# Reading an antibody interface on CsbD

A glutamate on a helix of CsbD, a general stress protein from Hyphomicrobiaceae, was held by the starting antibody through a salt bridge, hydrogen bonds and packing all at once. The site ran from this helix through a short loop and onto further helices.

The target, possibly one domain of the protein: MTDNAQAQKNTQTNTASPSGMRGEIEQKWGKFSHQEIRALKDNADLVSQVQSKYSLDHEEAKREVDAFANGRQL

The starting Fv, with heavy and light variable domains: VH: QVQLVQSGAEVKKPGASVKVSCKASGYTFTSYAMHWVRQAPGQGLEWMGETSSNPDTTTYNEKFKGKATMTRDTSTSTAYMELSSLRSEDTAVYYCTIKDGDAGGFAYWGQGTLVTVSS VL: DIVMTQTPLSLSVTPGQPASISCRSSQSLEDPDLSIGLEWYLQKPGQSPKLLIYKVSNRASGVPDRFSGSGSGTGFTLKISRVEAEDVGVYYCFQDSHDPYTFGGGTKLEIK

Here is the predicted structure of the unmutated complex.
Amino acid sequence: MTDNAQAQKNTQTNTASPSGMRGEIEQKWGKFSHQEIRALKDNADLVSQVQSKYSLDHEEAKREVDAFANGRQL
Amino acid sequence: QVQLVQSGAEVKKPGASVKVSCKASGYTFTSYAMHWVRQAPGQGLEWMGETSSNPDTTTYNEKFKGKATMTRDTSTSTAYMELSSLRSEDTAVYYCTIKDGDAGGFAYWGQGTLVTVSS
Amino acid sequence: DIVMTQTPLSLSVTPGQPASISCRSSQSLEDPDLSIGLEWYLQKPGQSPKLLIYKVSNRASGVPDRFSGSGSGTGFTLKISRVEAEDVGVYYCFQDSHDPYTFGGGTKLEIK
């Protein structure tokens, strides 16, 4: 994990590694199918897809994803 | 009220092609991938693939690569599946459906399009 | 491809009696991050399939509580606590834990 966390924050939550994130995405954003979650490449891709699936503008989608990720990277 | 309305039944000769349409309404078309499922007469269901607007990708079940081409037209909220080089074993009902994690799975289905291939 | 094997292939049930349908996958459907993508569908004659159960044990909206699902790993079960005439049709299990997605071969339920 090379994430320098924007909050520098942490990467060390109980599930700090990216290995918990896809399950959390499934729980938070129900419009994603399993295939779509498995295919996500990085946080920017998540921003783009959340924007499209939820009809948000880029800044709003980015804020949602940044808060969700809490410094973690896919 | 999500609705998927498919084009009507087709009868084709071997070697021809057919293009089945699936017009969506009642939801934001780009929010969900469109999936295609076939059912040969008296047989079970087979997942054929899915096509998505973002990312703009199509994923095929390997069994149907080269047979099926799945496309979308976001301006008309319509998904298409074209079957080429038709053979008698392509005779089946073809369904479009969307998978919605909040509803739990394939919660919404088109009515099915019977494609009959006979000489 | 994951093979989904259903048993029995058909069953005939007296109204009011329970029924149980088994589905076995050729590989584990467990995933370290995602929920198990095991679903059950009912297809009545002449109709499109209808979602009954998702994520192994969750009932879809509008599905009566006499339907329940269970299982893990490679073994899954759909149970109907009291079969009614409207339950007649073919039941399919389905998995989306591995690509490509696959359905079971189906189990036909009939009323005696």
């Amino acid at each position: 994990m090379t994430d320098n966390a924007q909050a520098q924050k942490n990467t060390q939550t109980n599930t700090a590694s990216p290995s918990g994130m896809r399950g959390e995405i499934e729980q938070k954003w129900g419009k994603f199918s399993h295939q779509e979650i498995r295919a996500l490449k990085d946080n920017a891709d998540l921003v783009s897809q959340v924007q499209s699936k939820y009809s948000l503008d880029h800044e709003e989608a980015k804020r949602e994803v940044d808060a969700f990720a809490n410094g973690r990277q896919l | 009220q999500v609705q998927l309305v498919q084009s009507g039944a087709e009868v084709k000769k071997p070697g021809a092609s057919v293009k089945v349409s699936c017009k969506a309404s009642g939801y934001t078309f780009t929010s969900y991938a469109m999936h295609w499922v076939r059912q040969a007469p008296g047989q079970g269901l087979e997942w054929m693939g899915e096509t998505s607007s973002n990312p703009d990708t199509t994923t095929y079940n390997e069994k149907f690569k080269g047979k099926a081409t799945m496309t979308r037209d976001t301006s008309t909220s319509t998904a298409y599946m074209e079957l080429s080089s038709l053979r008698s074993e392509d005779t089946a009902v073809y369904y479009c459906t969307i998978k919605d994690g909040d509803a739990g799975g394939f919660a919404y289905w088109g009515q099915g399009t019977l494609v009959t291939v006979s000489s | 491809d994951i093979v989904m094997t259903q048993t029995p292939l058909s069953l005939s049930v007296t109204p009011g009696q329970p029924a149980s349908i088994s589905c076995r996958s050729s590989q584990s459907l467990e995933d370290p991050d995602l929920s198990i993508g095991l679903e059950w569908y009912l297809q009545k004659p002449g109709q499109s399939p209808k979602l009954l159960i998702y994520k192994v044990s969750n009932r879809a909206s509008g599905v009566p509580d006499r339907f329940s699902g269970s299982g893990s790993g490679t073994g899954f079960t759909l149970k109907i606590s009291r079969v009614e005439a409207e339950d007649v049709g073919v039941y399919y299990c389905f998995q989306d834990s591995h690509d490509p997605y696959t359905f079971g071969g189906g189990t036909k339920l009939e009323i005696k």

All structures and outcomes here were computed rather than measured, and they may be mistaken. Numbering is sequential along each chain, not by an antibody scheme. Binder residues are marked heavy or light; the others, including that glutamate, Glu26, are the target's. In each round a script made swaps in the best design so far, called the working design.

## The light-chain loops around Glu26 and His34

Round 1 made heavy Ser31→Asp + light Ser35→Pro. The heavy serine had packed against and hydrogen-bonded to target Lys53, while the light serine held Glu26 through both side chain and backbone. The predicted consequence for complex formation was a loss. No reliable pose emerged, but proline has neither a hydroxyl nor a backbone NH to offer Glu26. That may have mattered, although either swap could have been responsible.

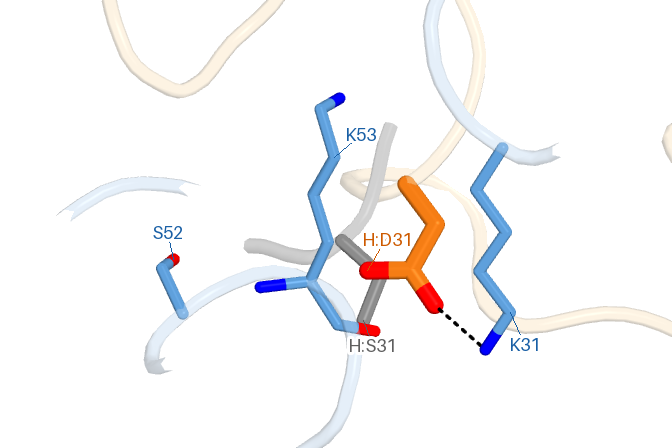
Heavy Ser31→Asp near target Lys31, Ser52 and Lys53, with the old side chain gray, the new one orange and target residues blue. Each close-up shows one of several predicted models, with close polar atoms joined by dashes; the text follows the consensus of the predictions, so the two can differ.

Round 2 tried light Leu34→Tyr. The leucine had nestled among target Arg22, Glu26, His34 and Ile37. The swap weakened predicted binding. The new contacts were uncertain, but a long, rigid ring plausibly fitted this patch less well than leucine's branched hydrocarbon.

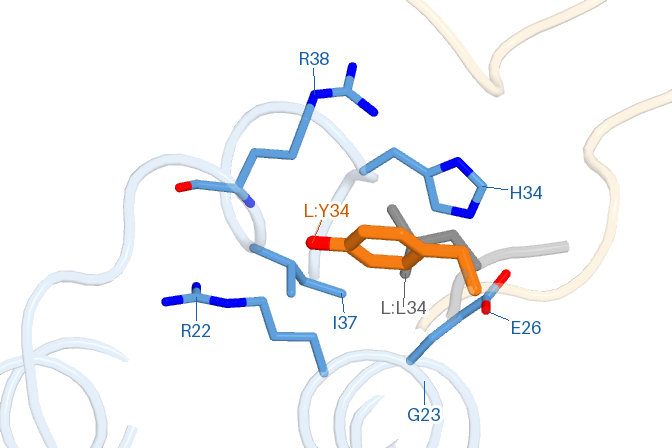
Light Leu34→Tyr among target Arg22, Glu26, His34 and Ile37.

Round 3 combined heavy Gly101→Ser + light Asp96→Tyr. The glycine had bonded backbone to backbone with target Gly30, and the aspartate had hydrogen-bonded to His34 and, through its backbone, Arg38. The computed verdict was a roughly equivalent binder, so neither swap was kept. In a shifted pose, the serine rested on Gly30 and Lys31, the tyrosine on His34, and light Asp31 formed a salt bridge with Arg38. These contacts may have offset the lost hydrogen bonds.

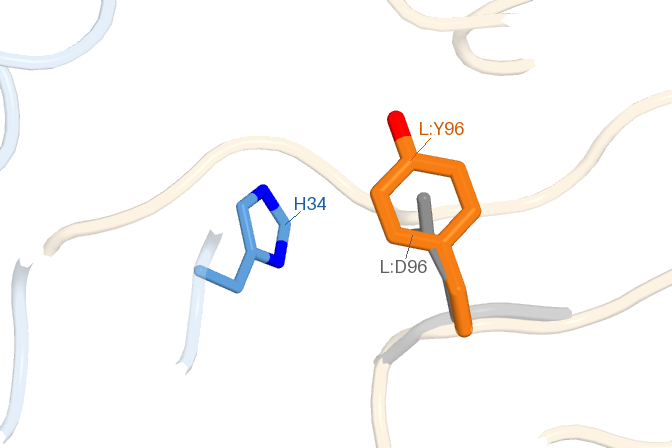
Light Asp96→Tyr beside target His34, with the old binder laid onto the new pose.

Round 4 made light Leu34→Arg + light Lys55→His, replacing the leucine that lay against target Arg22 and its neighbours, and the lysine that paired with Glu26. The variant was expected to come out behind the working design if tested. It could not be placed with confidence. Arginine may have been repelled by Arg22, and a short, mostly neutral histidine would make a poor salt-bridge partner.

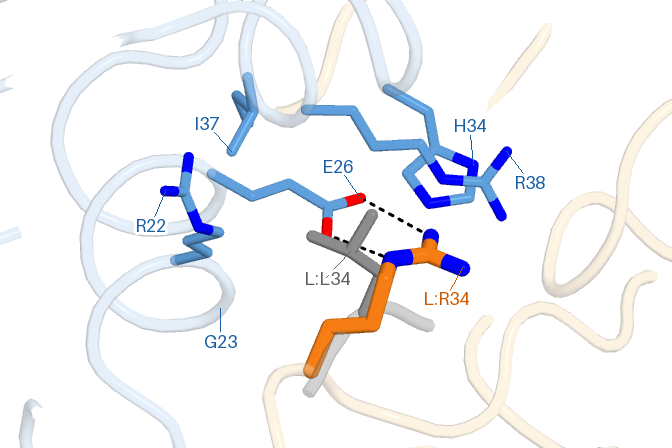
Light Leu34→Arg among target Arg22, Glu26, His34 and Arg38.

Round 5 tried light Ser35→Tyr, changing the serine bonded to target Glu26. The modelled effect on complex formation was a loss. No dependable pose showed why, though tyrosine carries its hydroxyl much farther from the backbone and probably could not reproduce serine's close approach.

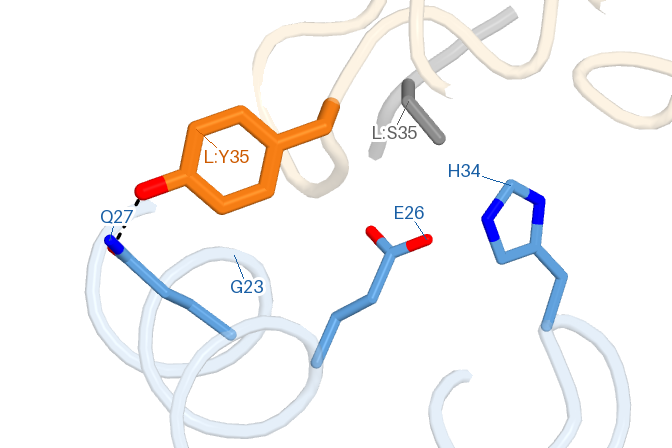
Light Ser35→Tyr near target Gly23, Glu26 and Gln27.

## CDR-H3 and the loop around Gly30

Round 6 made heavy Lys99→Gly in the heavy chain's third binding loop, CDR-H3, where the lysine had no steady contact with the target. The swap strengthened predicted binding and entered the working design. Glycine made no steady contact either, but heavy Thr30 gained a hydrogen bond to the target's Ser52 backbone and heavy Glu50 to Ser33, while light Asp99 lost its salt bridge with Arg38. The benefit was presumably indirect, perhaps from letting the loop settle differently.

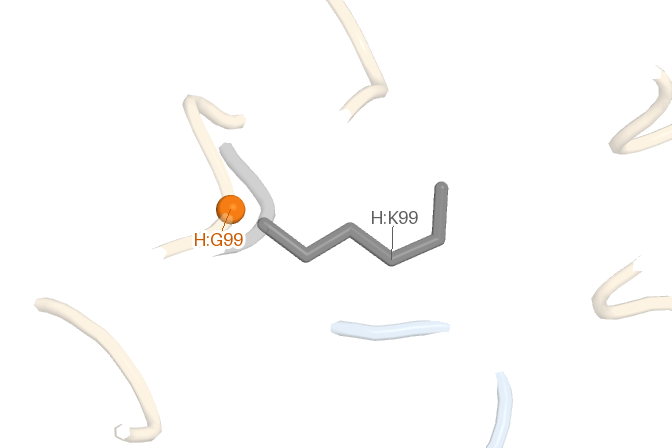
Heavy Lys99→Gly, with no target residue near enough to draw.

Round 7 paired heavy Asp102→Thr + heavy Ala103→Asn. The aspartate by then only grazed target Gly30, and the alanine had no lasting contact. The predicted verdict was a greatly improved binder, and both swaps were carried forward.

The threonine bonded backbone to backbone with Gly30. The asparagine packed against Glu26 and Gly30, hydrogen-bonded through its side chain to the backbone of Trp29 and Phe32, and joined its own backbone to those of Gly30 and His34. Light Asp99 also regained Arg38. A short amide is well suited to the exposed peptide groups of a loop, which probably helped, although this round did not separate the two swaps.

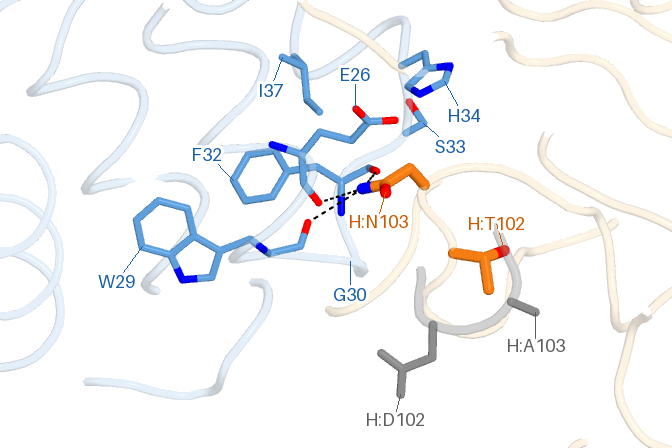
Heavy Asp102→Thr + heavy Ala103→Asn by target Glu26, Trp29, Gly30, Phe32 and His34, with the old binder laid onto the new pose.

## The flanks near Arg22 and Lys53

Round 8 made heavy Asn54→Asp + light Asp33→Arg. The asparagine had bonded to the target's Ser48 backbone and leaned on Ser48 and Ser52; the aspartate had skimmed residues between Pro18 and Glu26. The variant was expected to finish about level with the working design, which stayed unchanged. The new aspartate made only glancing contact. The arginine gained a backbone bond with Gly23 but brought its charge close to Arg22, so gains and costs may have cancelled.

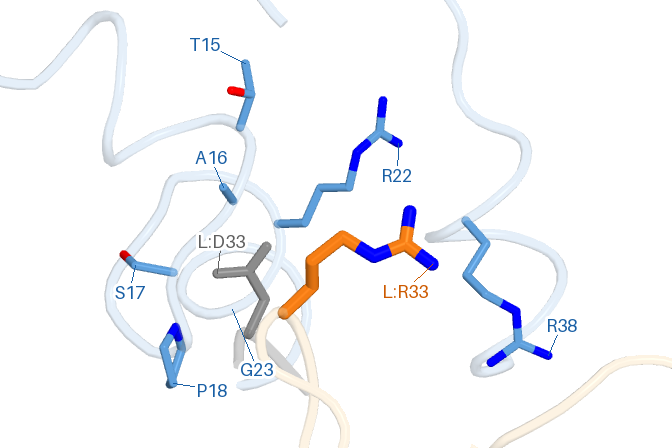
Light Asp33→Arg near target Pro18, Arg22 and Gly23.

Round 9 tried heavy Ser31→Asn + heavy Tyr32→Ala. Both old residues had rested against target Lys31, and the serine also hydrogen-bonded to Lys53. The predicted consequence for the complex was a large loss. No trustworthy pose resulted. Alanine may have removed a ring that supported the lysine's hydrocarbon stem, or asparagine may have crowded the serine's place.

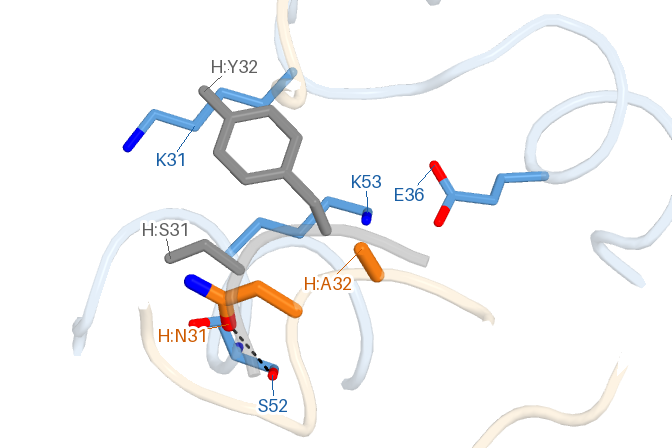
Heavy Ser31→Asn + heavy Tyr32→Ala near target Lys31, Ser52 and Lys53.

## The centre, from Glu26 to Glu36

Round 10 combined heavy Glu50→Tyr + heavy Asn103→Arg. The glutamate had bonded to target Ser33 and touched Gln35, while the asparagine held the backbone around Gly30. Together the swaps sharply weakened modelled binding. The pose was unresolved; both replacements were bulkier and may have disrupted close polar contacts.

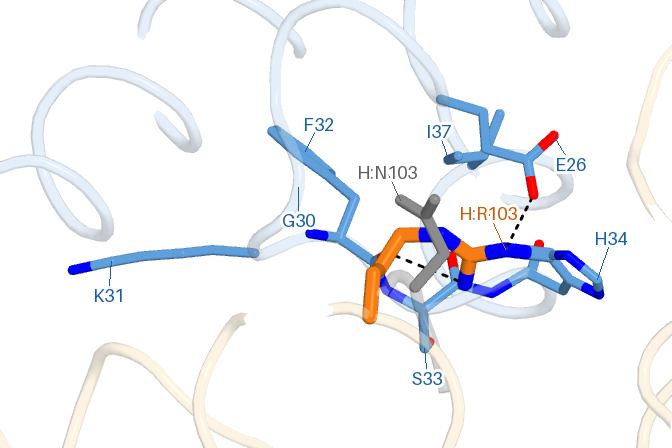
Heavy Asn103→Arg near target Glu26, Gly30, Phe32 and His34.

Round 11 made light Lys55→Leu, changing the salt-bridge partner of target Glu26. The computed verdict was a severely impaired binder. Leucine merely brushed His34, and some heavy-chain contacts also fell away. Because this swap stood alone, it suggested that Glu26 needed a positive partner, which a hydrocarbon side chain could not supply.

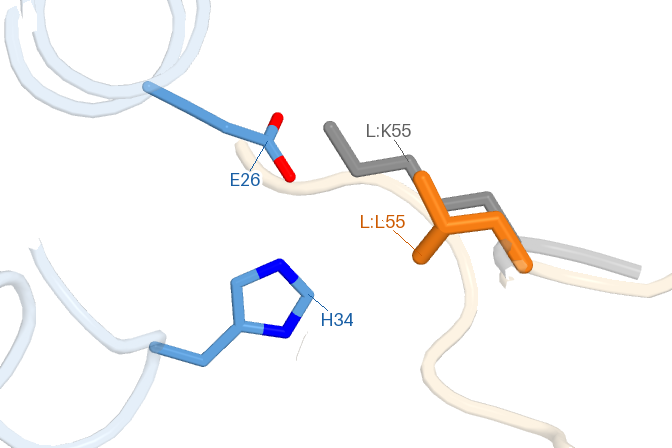
Light Lys55→Leu beside target Glu26 and His34.

Round 12 tried light Pro32→Asp + light Leu34→Val. The proline had no steady target contact, whereas the leucine touched Arg22, Glu26, His34 and Ile37. In a test, this variant would be expected to trail the working design. The aspartate found no partner, and valine kept Arg22 and Glu26 but missed His34 and Ile37. Its shorter reach was a likely cause, though removing proline might also have loosened the loop.

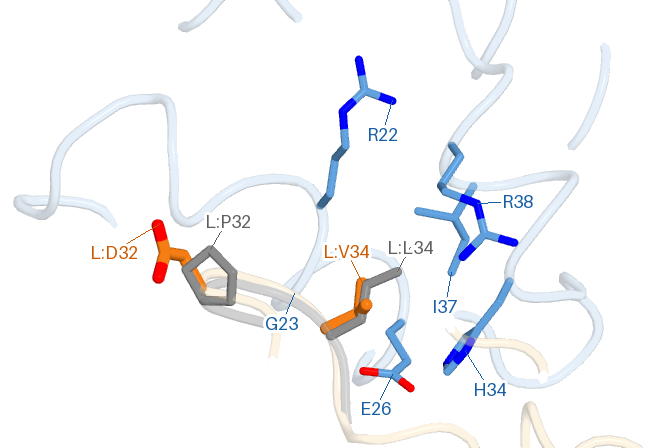
Light Pro32→Asp + light Leu34→Val near target Arg22, Glu26, His34 and Ile37.

Round 13 made heavy Asn103→Arg alone, replacing the amide bonded to the backbone of target Trp29 and Phe32. The predicted result for complex formation was a large loss. Arginine scarcely reached Gly30, and the hydrogen bonds at this position vanished. Although rich in donors, it was probably too long for the space.

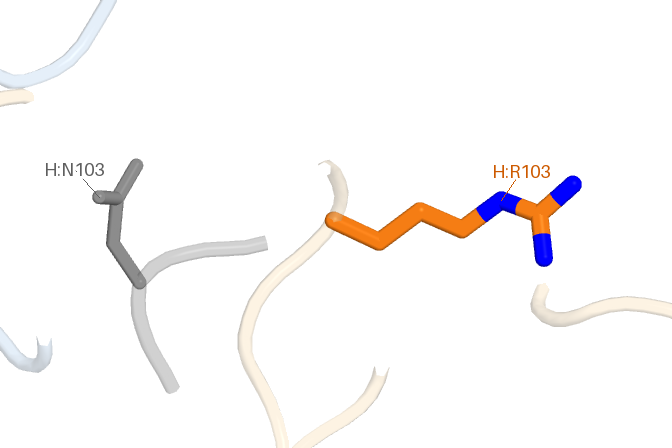
Heavy Asn103→Arg, with the old binder laid onto the new pose and no target residue close enough to draw.

## Gln35 and the neighbouring loop

Round 14 tried heavy Glu50→Gln. The glutamate had bonded to target Ser33 and packed against Gln35, close to the like charge of Glu36. The modelled verdict was an essentially equivalent binder, and the swap was not retained. Glutamine bonded to Gln35 instead of Ser33, and heavy Ser52 lost its packing against Glu36. Any relief from repulsion may have been balanced by those losses.

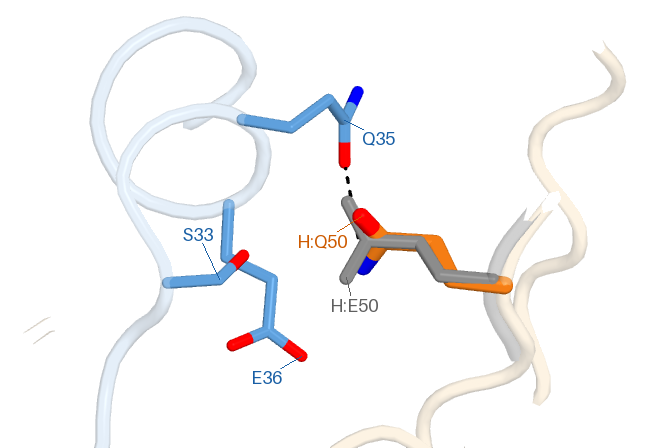
Heavy Glu50→Gln beside target Ser33, Gln35 and Glu36.

Round 15 paired light Ser35→Asn + light Tyr101→Phe. The serine had held target Glu26, and the tyrosine had lain against Gln35 and bonded to its backbone. The prediction placed this variant behind the working design. Asparagine preserved the bonds to Glu26 and added packing; phenylalanine kept its packing but, lacking a hydroxyl, lost the hydrogen bond. These contacts did not settle which swap was costly.

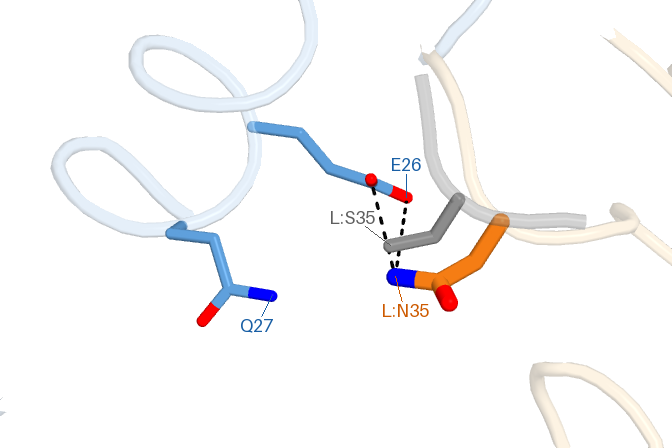
Light Ser35→Asn beside target Glu26 and Gln27.

Round 16 made heavy Asn54→Ser + heavy Asn103→Val. The first asparagine had contacted target Ser48 and Ser52, and the second the loop around Gly30. The computed consequence for the complex was a large loss. Serine made only faint contacts and valine no steady ones. Valine's side chain cannot hydrogen-bond, a plausible cause, although the serine may have contributed.

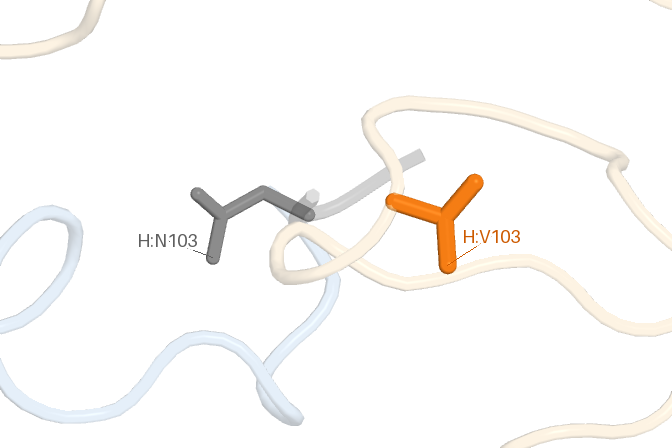
Heavy Asn103→Val, with the old binder laid onto the new pose and no target residue within drawing range.

Round 17 tried heavy Asn103→Glu, again replacing the side chain that held the backbone of target Trp29 and Phe32. The swap greatly weakened predicted binding. Glutamate had no lasting contact with the target. It is longer than asparagine and, when charged, cannot donate hydrogen bonds; nearby Glu26 may also have repelled it.

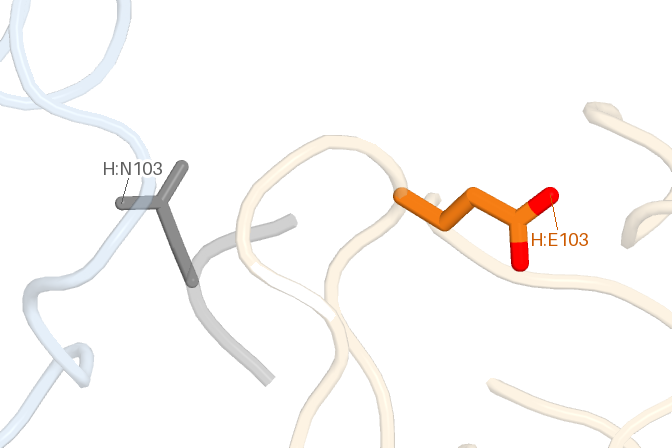
Heavy Asn103→Glu, with the old binder laid onto the new pose and no target residue near enough to show.

Round 18 combined heavy Phe106→Leu + light Tyr101→Asn. The phenylalanine had no steady target contact, while the tyrosine packed against Gln35 and bonded to its backbone. The predicted verdict was an improved binder, and both swaps were kept. Leucine likewise made no steady contact and asparagine only grazed Arg38, so these contacts did not explain the gain. The tyrosine's hydrogen bond was evidently dispensable in this combination.

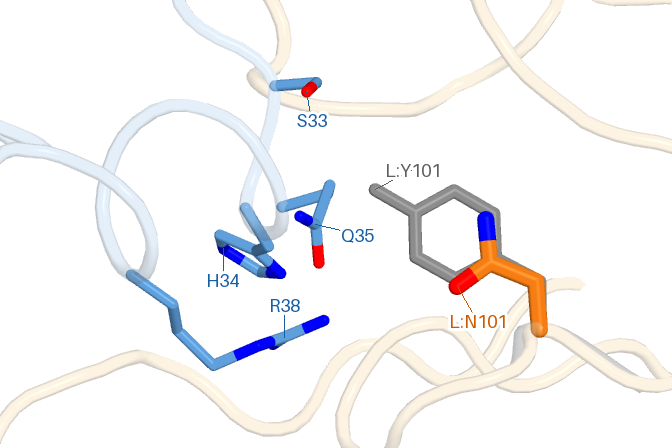
Light Tyr101→Asn near target Ser33, His34, Gln35 and Arg38.

## The interface as a whole

The best design came from round 18 and carried heavy Lys99→Gly + heavy Asp102→Thr + heavy Ala103→Asn + heavy Phe106→Leu + light Tyr101→Asn. It was predicted to bind far better than the start, with a confidently modelled interface.

Its sequence: VH: QVQLVQSGAEVKKPGASVKVSCKASGYTFTSYAMHWVRQAPGQGLEWMGETSSNPDTTTYNEKFKGKATMTRDTSTSTAYMELSSLRSEDTAVYYCTIGDGTNGGLAYWGQGTLVTVSS VL: DIVMTQTPLSLSVTPGQPASISCRSSQSLEDPDLSIGLEWYLQKPGQSPKLLIYKVSNRASGVPDRFSGSGSGTGFTLKISRVEAEDVGVYYCFQDSHDPNTFGGGTKLEIK

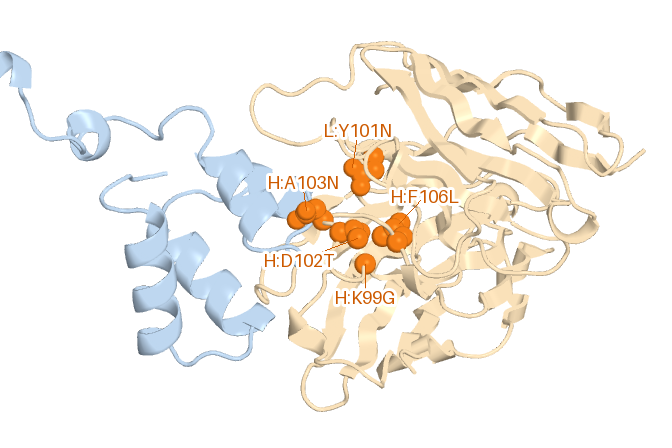
The final complex, with the target pale blue, the binder pale orange and side chains that differ from the start as orange spheres.

The predictions favored a short amide against the target backbone from Trp29 to His34. Heavy Asn103 supplied it, in a loop that also carried heavy Gly99 and Thr102. Around target Glu26, they favored the positive charge of light Lys55, the small hydroxyl side chain of light Ser35, and light Leu34, an aliphatic residue long enough to reach His34 and Ile37.

Heavy Ser31 and Tyr32, changed only alongside other swaps, appeared worth keeping against target Lys31 and Lys53. Light Asp96 and Asp99 met His34 and Arg38, and heavy Leu106 with light Asn101 was favored as a pair. There seemed to be some latitude at heavy 50, 54 and 101 and at light 33 and 96, where certain swaps left predicted binding about level.

The predictions argued most strongly against a long, charged residue at heavy 103 and against trading the charge at light 55 for a hydrocarbon. They also discouraged tyrosine at light 34 or 35 and, on the less certain evidence of paired swaps, valine at heavy 103, arginine or valine at light 34, and proline or asparagine at light 35.